# Substitutions in a minibinder against human LSm3

Target, U6 snRNA-associated Sm-like protein LSm3: ADDVDQQQTTNTVEEPLDLIRLSLDERIYVKMRNDRELRGRLHAYDQHLNMILGDVEETVTTIEIDEETYEEIYKSTKRNIPMLFVRGDGVVLVAPPLRVG

Starting binder, 94 residues: SSEFDRRLLEYLKDILENMRGMPPKEAFEAIFNAFKIAMWGGDTDELYPGDQRRLFVKFIRLVRRLMKAPPDADVEEPRKMLKSFIEDYEKALQ

Co-folded model of the target and the binder:
């Protein structure tokens, strides 16, 4: 095997759809353009990354500056969404949640 | 009922009337597109009737049956499932 950094350059164009296909009926992590992160069960998808998720946990993270210390404070807001249609044009990243049995 | 619910039902009823003879893939894409279009115009990306477990399960079963169908399968059973879903959805909105 070559000593090339394992930057997978083969068939990477279809990598998000391959992962999504394998995630049907499983939990999936989706990062959206607007600092929304979604964790939910993948019920349906199409070739444009439009997805229907169920039992979704949405996390929105904002950054505030502490007026006393001038340090960055990360603030997260979570909510549960029973069924969510995800527009594919807003998706930045998809990944399965890591699961160690 | 919301404007999303009204638009979605209108589109799904149109699909119900026109889906005979469609390959399952086309029917799937039509239903999926109906949700996408019904959300256009500033509605939230949250699906309704997502609060109603029974409707959610019925819808997912319908969509998954179309996704798994062979290309040459007819869509008569999915059409019955869509009709049942629409009826339950309308009842839930009252």
């Amino acid at each position: 095997a070559d000593d090339v950094d394992q930057q997978q350059t083969t068939n990477t164009v279809e990598e998000p759809l391959d992962l999504i296909r394998l995630s049907l009926d499983e939990r999936i992590y989706v990062k959206m353009r607007n600092d929304r992160e979604l964790r939910g069960r993948l019920h349906a998808y199409d070739q444009h990354l439009n997805m229907i998720l169920g039992d979704v946990e949405e996390t929105v993270t904002t950054i505030e500056i502490d007026e006393e210390t001038y340090e960055e404070i990360y603030k997260s807001t979570k909510r549960n969404i029973p069924m969510l249609f995800v527009r594919g044009d807003g998706v930045v990243l998809v990944a399965p949640p890591l699961r160690v049995g | 009922s919301s404007e999303f619910d009204r638009r979605l039902l209108e589109y799904l009823k149109d699909i119900l009337e026109n889906m005979r003879g469609m390959p399952p893939k086309e029917a799937f894409e039509a239903i999926f597109n109906a949700f996408k279009i019904a959300m256009w115009g500033g509605d939230t990306d949250e699906l309704y009737p997502g609060d109603q477990r029974r409707l959610f399960v019925k819808f997912i079963r319908l969509v998954r049956r179309l996704m798994k169908a062979p290309p040459d399968a007819d869509v008569e059973e999915p059409r019955k499932m869509l009709k049942s879903f629409i009826e339950d959805y309308e009842k839930a909105l009252q």

The site centers on a target strand carrying M83, L84 and F85, which pairs with the binder's short strand and the loop after it. Binder helix 2 gathers around target F85, while helix 3 lies across target L24, H43, I52 and M83. Nothing here is measured: every structure and every outcome comes from computation.

Each step is compared with the working design, the best variant up to that point. Residues belong to the binder unless marked as the target's.

## Step 1: F32→M

F32, on helix 2, touches target A44, Y45, D46, N50, M51, I52 and F85. What does F32→M do to target engagement?

Prediction: Probably little, so F32 stays. Methionine keeps only target A44, Y45 and I52, but new contacts from M39 and W40 to target R87 may compensate.

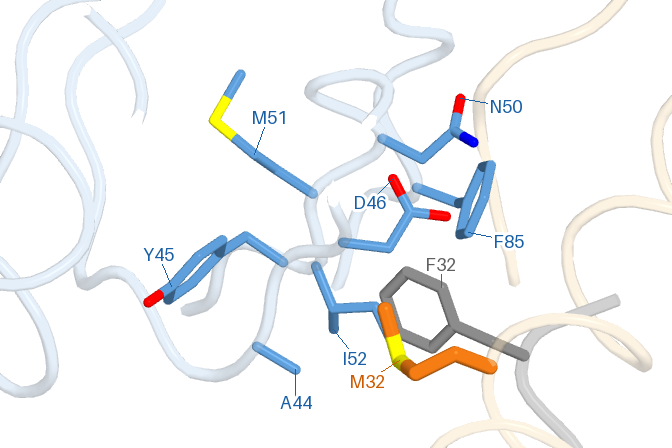
F32→M, old side chain gray and new orange, with target residues including Y45, I52 and F85 in blue. Throughout, dashed lines are the polar contacts of just the one model drawn; a bond that most other predictions lack is treated as absent in the text.

## Step 2: R64→K

R64, on helix 3, rests against target L24 and forms a salt bridge with target D25. Would R64→K make the binder bind any differently?

Prediction: Yes, it is expected to bind more weakly, and R64 stays. Lysine preserves the salt bridge but leaves target L24, while L47 loses packing against target L84 and F85. Which loss matters is unclear.

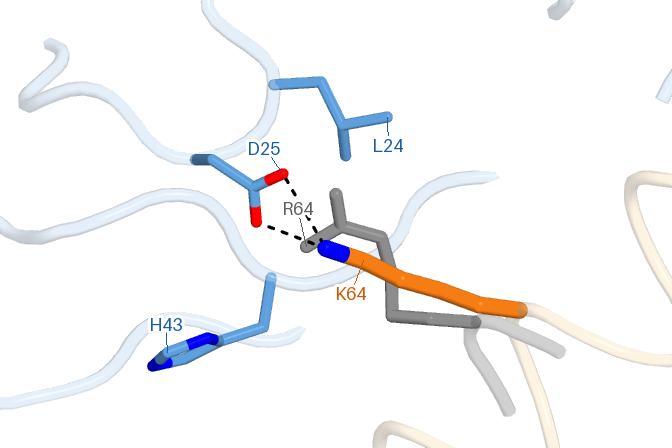
R64→K beside target L24, D25 and H43.

## Step 3: F35→K

F35, on helix 2, leans on target F85. If we swap in F35→K, does the binder hold on any differently?

Prediction: Yes, its modelled hold weakens, so F35 remains. The binder shifts position, lysine pairs with target D2, and positions 35, 36 and 39 all lose target F85. A charged side chain probably makes a poor cover for that aromatic ring.

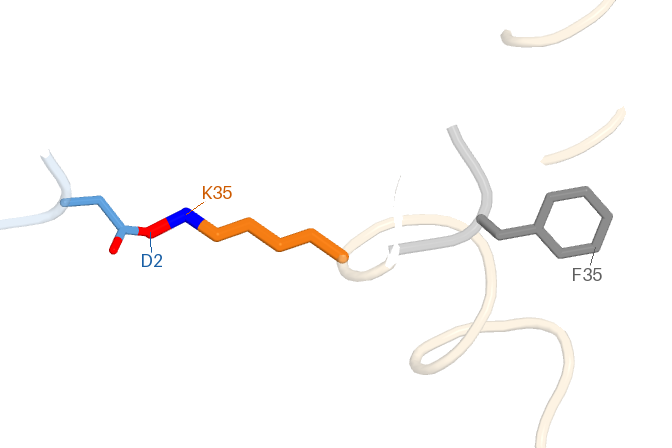
F35→K near target D2, with the old binder laid onto the new pose.

## Step 4: D45→V

D45, on the binder's strand, shares a backbone hydrogen bond with target F85. How does D45→V affect engagement?

Prediction: Probably far stronger engagement, and V45 enters the working design. The backbone bond persists, and nearby D43 gains packing against target M32 and a salt bridge with target R33, though it also nears the like-charged target D89. Valine favors strand geometry and removes a charge beside a nonpolar surface, which may steady the pairing.

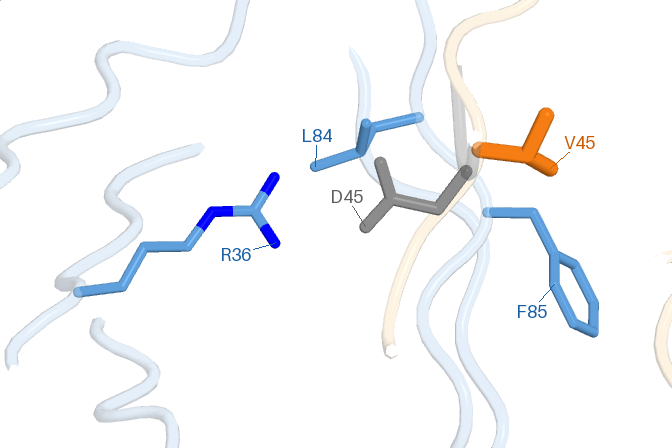
D45→V alongside target R36, L84 and F85.

## Step 5: D43→E

D43, in the loop before the strand, touches target M32 and R33 and bonds to the backbone of target R87. Would D43→E alter binding?

Prediction: No, computed binding is essentially the same, and D43 stays. Glutamate gives up the packing but retains the salt bridge to target R33 and the backbone bond, which may suffice.

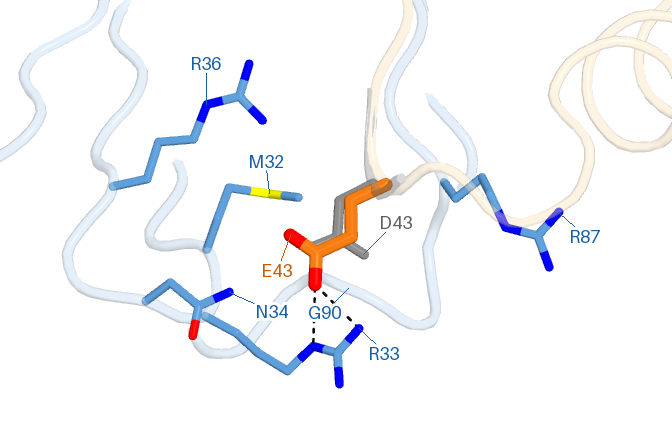
D43→E among target M32, R33, N34 and R87.

## Step 6: R64→L

R64 still meets target L24 and D25. With R64→L swapped in, does the binder's hold change?

Prediction: Not really; the expected hold is as before, and R64 remains. Leucine loses both contacts and only grazes target H43. The salt bridge therefore seems dispensable here, and losing target L24 is unlikely to explain the lysine result by itself.

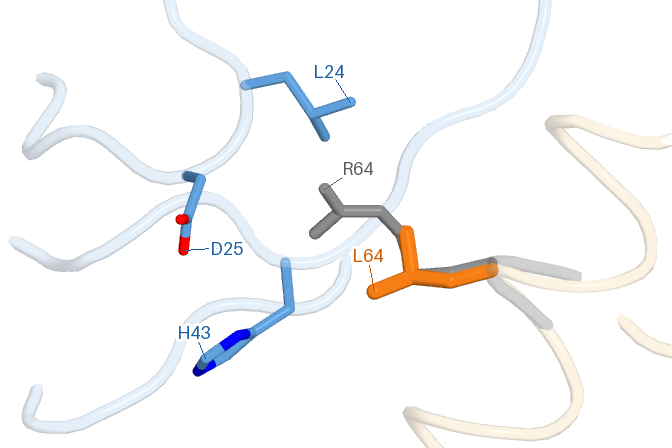
R64→L near target L24, D25 and H43.

## Step 7: T44→E

T44, on the strand, hydrogen-bonds to target R36 and nestles against target L84 and V86. What follows for engagement from T44→E?

Prediction: Probably no change, so T44 stays. Glutamate keeps the packing and forms a salt bridge with target R36. That gain may be cancelled because it approaches the negative target E58 and D43 loses its own salt bridge.

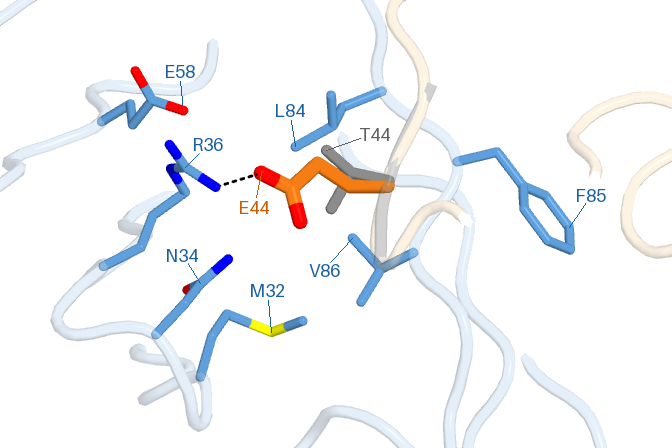
T44→E with target R36, E58, L84 and V86.

## Step 8: F28→Y + V45→M + E46→I

F28, on helix 2, touches target Y45 and D46. On the strand, V45 pairs with target F85, and E46 forms a salt bridge with target R79 while contacting target I81 and L84. Would these substitutions together change binding?

Prediction: No, modelled binding is much the same, and none is kept. Tyrosine adds a hydrogen bond to the backbone of target Y45, methionine maintains the pairing, and isoleucine retains only target I81. Gains and losses may balance.

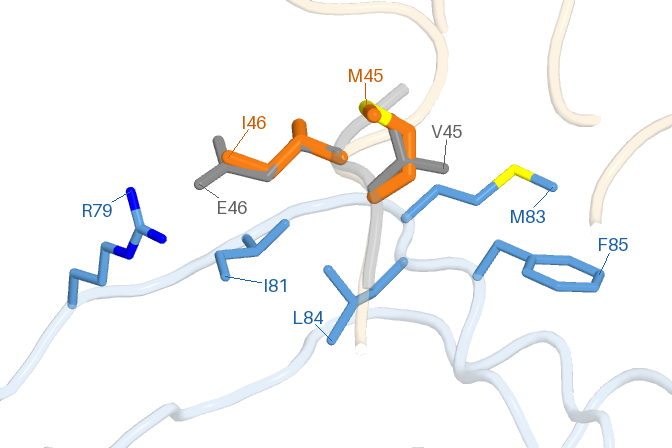
V45→M + E46→I facing target R79, I81, L84 and F85.

## Step 9: E29→Q + E46→Y + R64→Y

E29, on helix 2, just brushes target Q47, while E46 and R64 form salt bridges with target R79 and D25. Does swapping all three change the binder's hold?

Prediction: Yes, it is expected to lose much of its hold, and the set is dropped. Glutamine makes no lasting contact, the tyrosines replace both salt bridges with hydrogen bonds, and D43 loses its bridge to target R33. Losing several charge pairs while adding two bulky rings may be responsible, but no single substitution can be blamed.

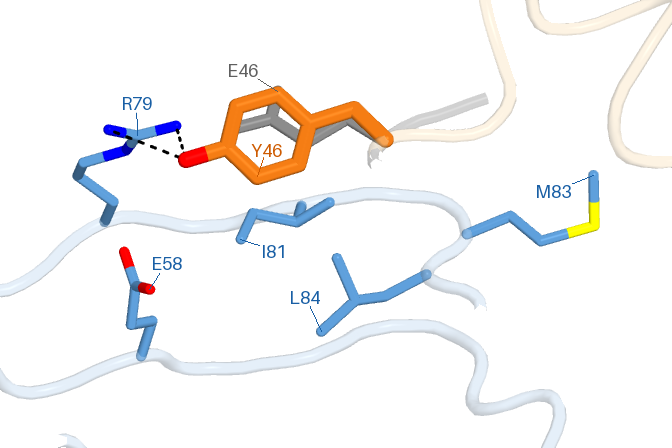
E46→Y beside target R79, I81 and L84.

## Step 10: D43→Y

D43 pairs with the positive target R33 but lies near the negative target D89. What does D43→Y mean for engagement?

Prediction: Probably no change, and D43 stays. Tyrosine spreads over target M32, R33, N34, D89 and G90, trading the salt bridge for a hydrogen bond. Aspartate, glutamate and tyrosine all keep the backbone bond to target R87, which may matter more than the side chain.

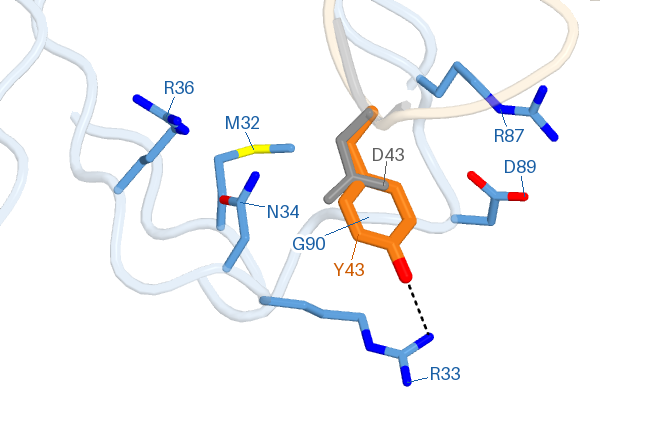
D43→Y among target M32, R33, N34, R87 and D89.

## Step 11: F32→M + F35→V + K36→V

On helix 2, F32 covers a patch including target Y45, I52 and F85, F35 also touches target F85, and K36 hydrogen-bonds with target R87. Would this trio make the binder bind differently?

Prediction: Yes, it is predicted to bind more strongly, and all three join the working design. Methionine keeps most of the patch, both valines contact target F85, and V36 also meets target R87. Smaller nonpolar side chains may fit better together around the ring. F32→M alone is neutral in the starting design, and neither valine is tried separately, so the credit goes to the set.

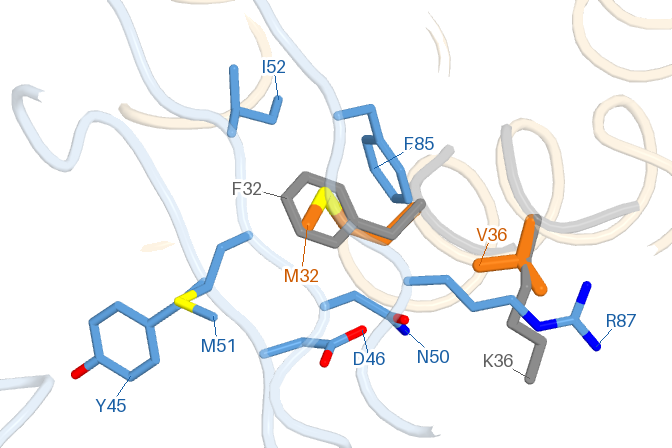
F32→M + K36→V against target Y45, I52, F85 and R87.

## Step 12: M67→V

M67, on helix 3, reaches target L24, A44 and Y45. If we swap in M67→V, is the hold any different?

Prediction: Yes, the computed hold slips slightly, so M67 stays. Valine makes no stable contact with the target and is probably too short to reach this patch.

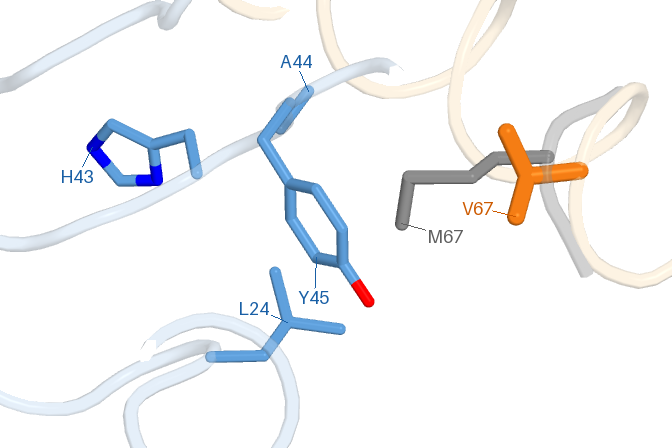
M67→V opposite target L24, A44 and Y45.

## Step 13: F56→R

F56, on helix 3, touches target H43 and M83 in the starting design but has no consistent partner in the working design. How does F56→R affect engagement?

Prediction: Probably slightly stronger engagement, and R56 is carried forward. Arginine lies against target P82 and M83. No salt bridge appears, so its long, flexible reach may count for more than its charge.

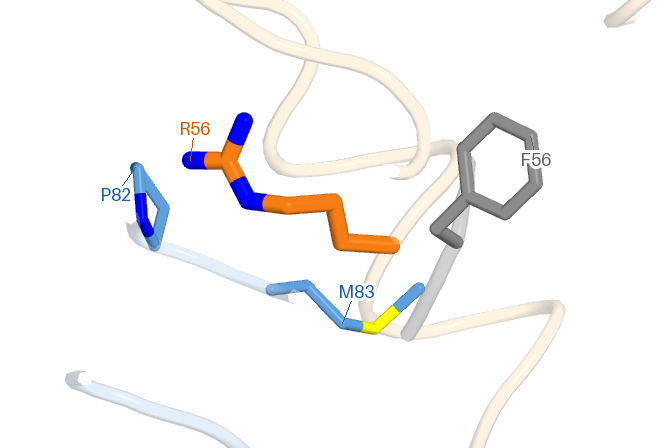
F56→R beside target P82 and M83.

## Step 14: M39→L + K68→R + K91→E

M39, on helix 2, contacts target F85 and R87. K68, on helix 3, skims target L24, and K91, on helix 4, has no regular target partner. Would replacing all three alter binding?

Prediction: No, expected binding is about the same, and none is kept. Leucine loses target F85, arginine settles against target L24, and glutamate stays uninvolved. The first two effects may offset each other.

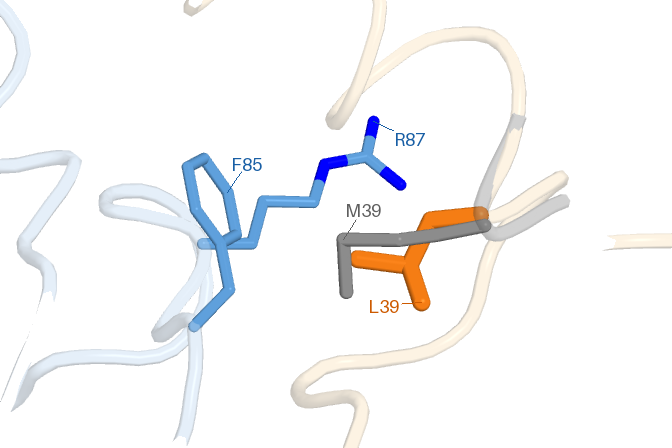
M39→L near target F85 and R87.

## Step 15: I60→L

I60, on helix 3, sits against target H43 and M83. Does the I60→L variant hold on any differently?

Prediction: Not really; the modelled hold is as before, and I60 stays. Leucine touches the same two residues, suggesting that either nonpolar shape fits.

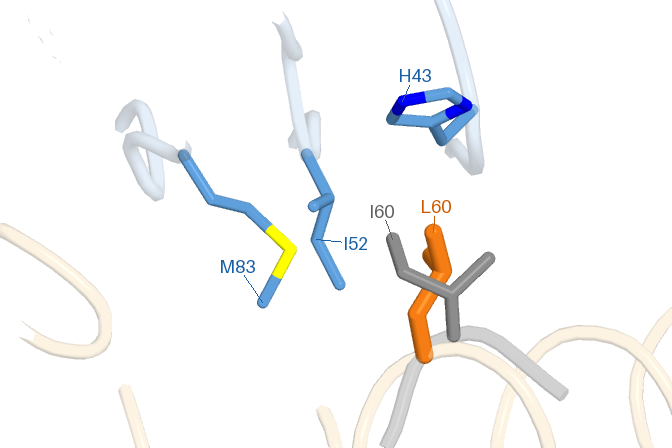
I60→L with target H43, I52 and M83.

## The resulting design

The best design overall carries F32→M + F35→V + K36→V + D45→V + F56→R. It is predicted to bind far better than the start, with a confidently modelled interface.

Final sequence: SSEFDRRLLEYLKDILENMRGMPPKEAFEAIMNAVVIAMWGGDTVELYPGDQRRLRVKFIRLVRRLMKAPPDADVEEPRKMLKSFIEDYEKALQ

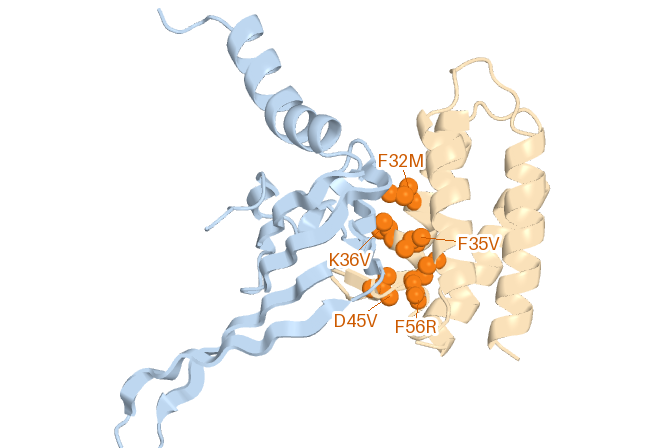
The final complex, target pale blue and binder pale orange, with side chains that differ from the start as orange spheres.

## What does LSm3 want from a binder?

The predictions favor backbone pairing from binder positions 43, 45 and 47 to target R87, F85 and M83. Valine in place of aspartate at 45 gives the largest predicted gain, whereas 43 accepts acidic or aromatic side chains and 44 takes threonine or glutamate.

Around target F85, they favor nonpolar side chains at binder positions 32, 35, 36 and 39, with M32, V35 and V36 preferred as a group. On helix 3, long side chains at 56 and 67 seem to help slightly, and 60 takes isoleucine or leucine.

They disfavor lysine at 35 or 64, valine at 67, and especially E29→Q + E46→Y + R64→Y. An added salt bridge or a broader contact patch does not by itself ensure better predicted binding.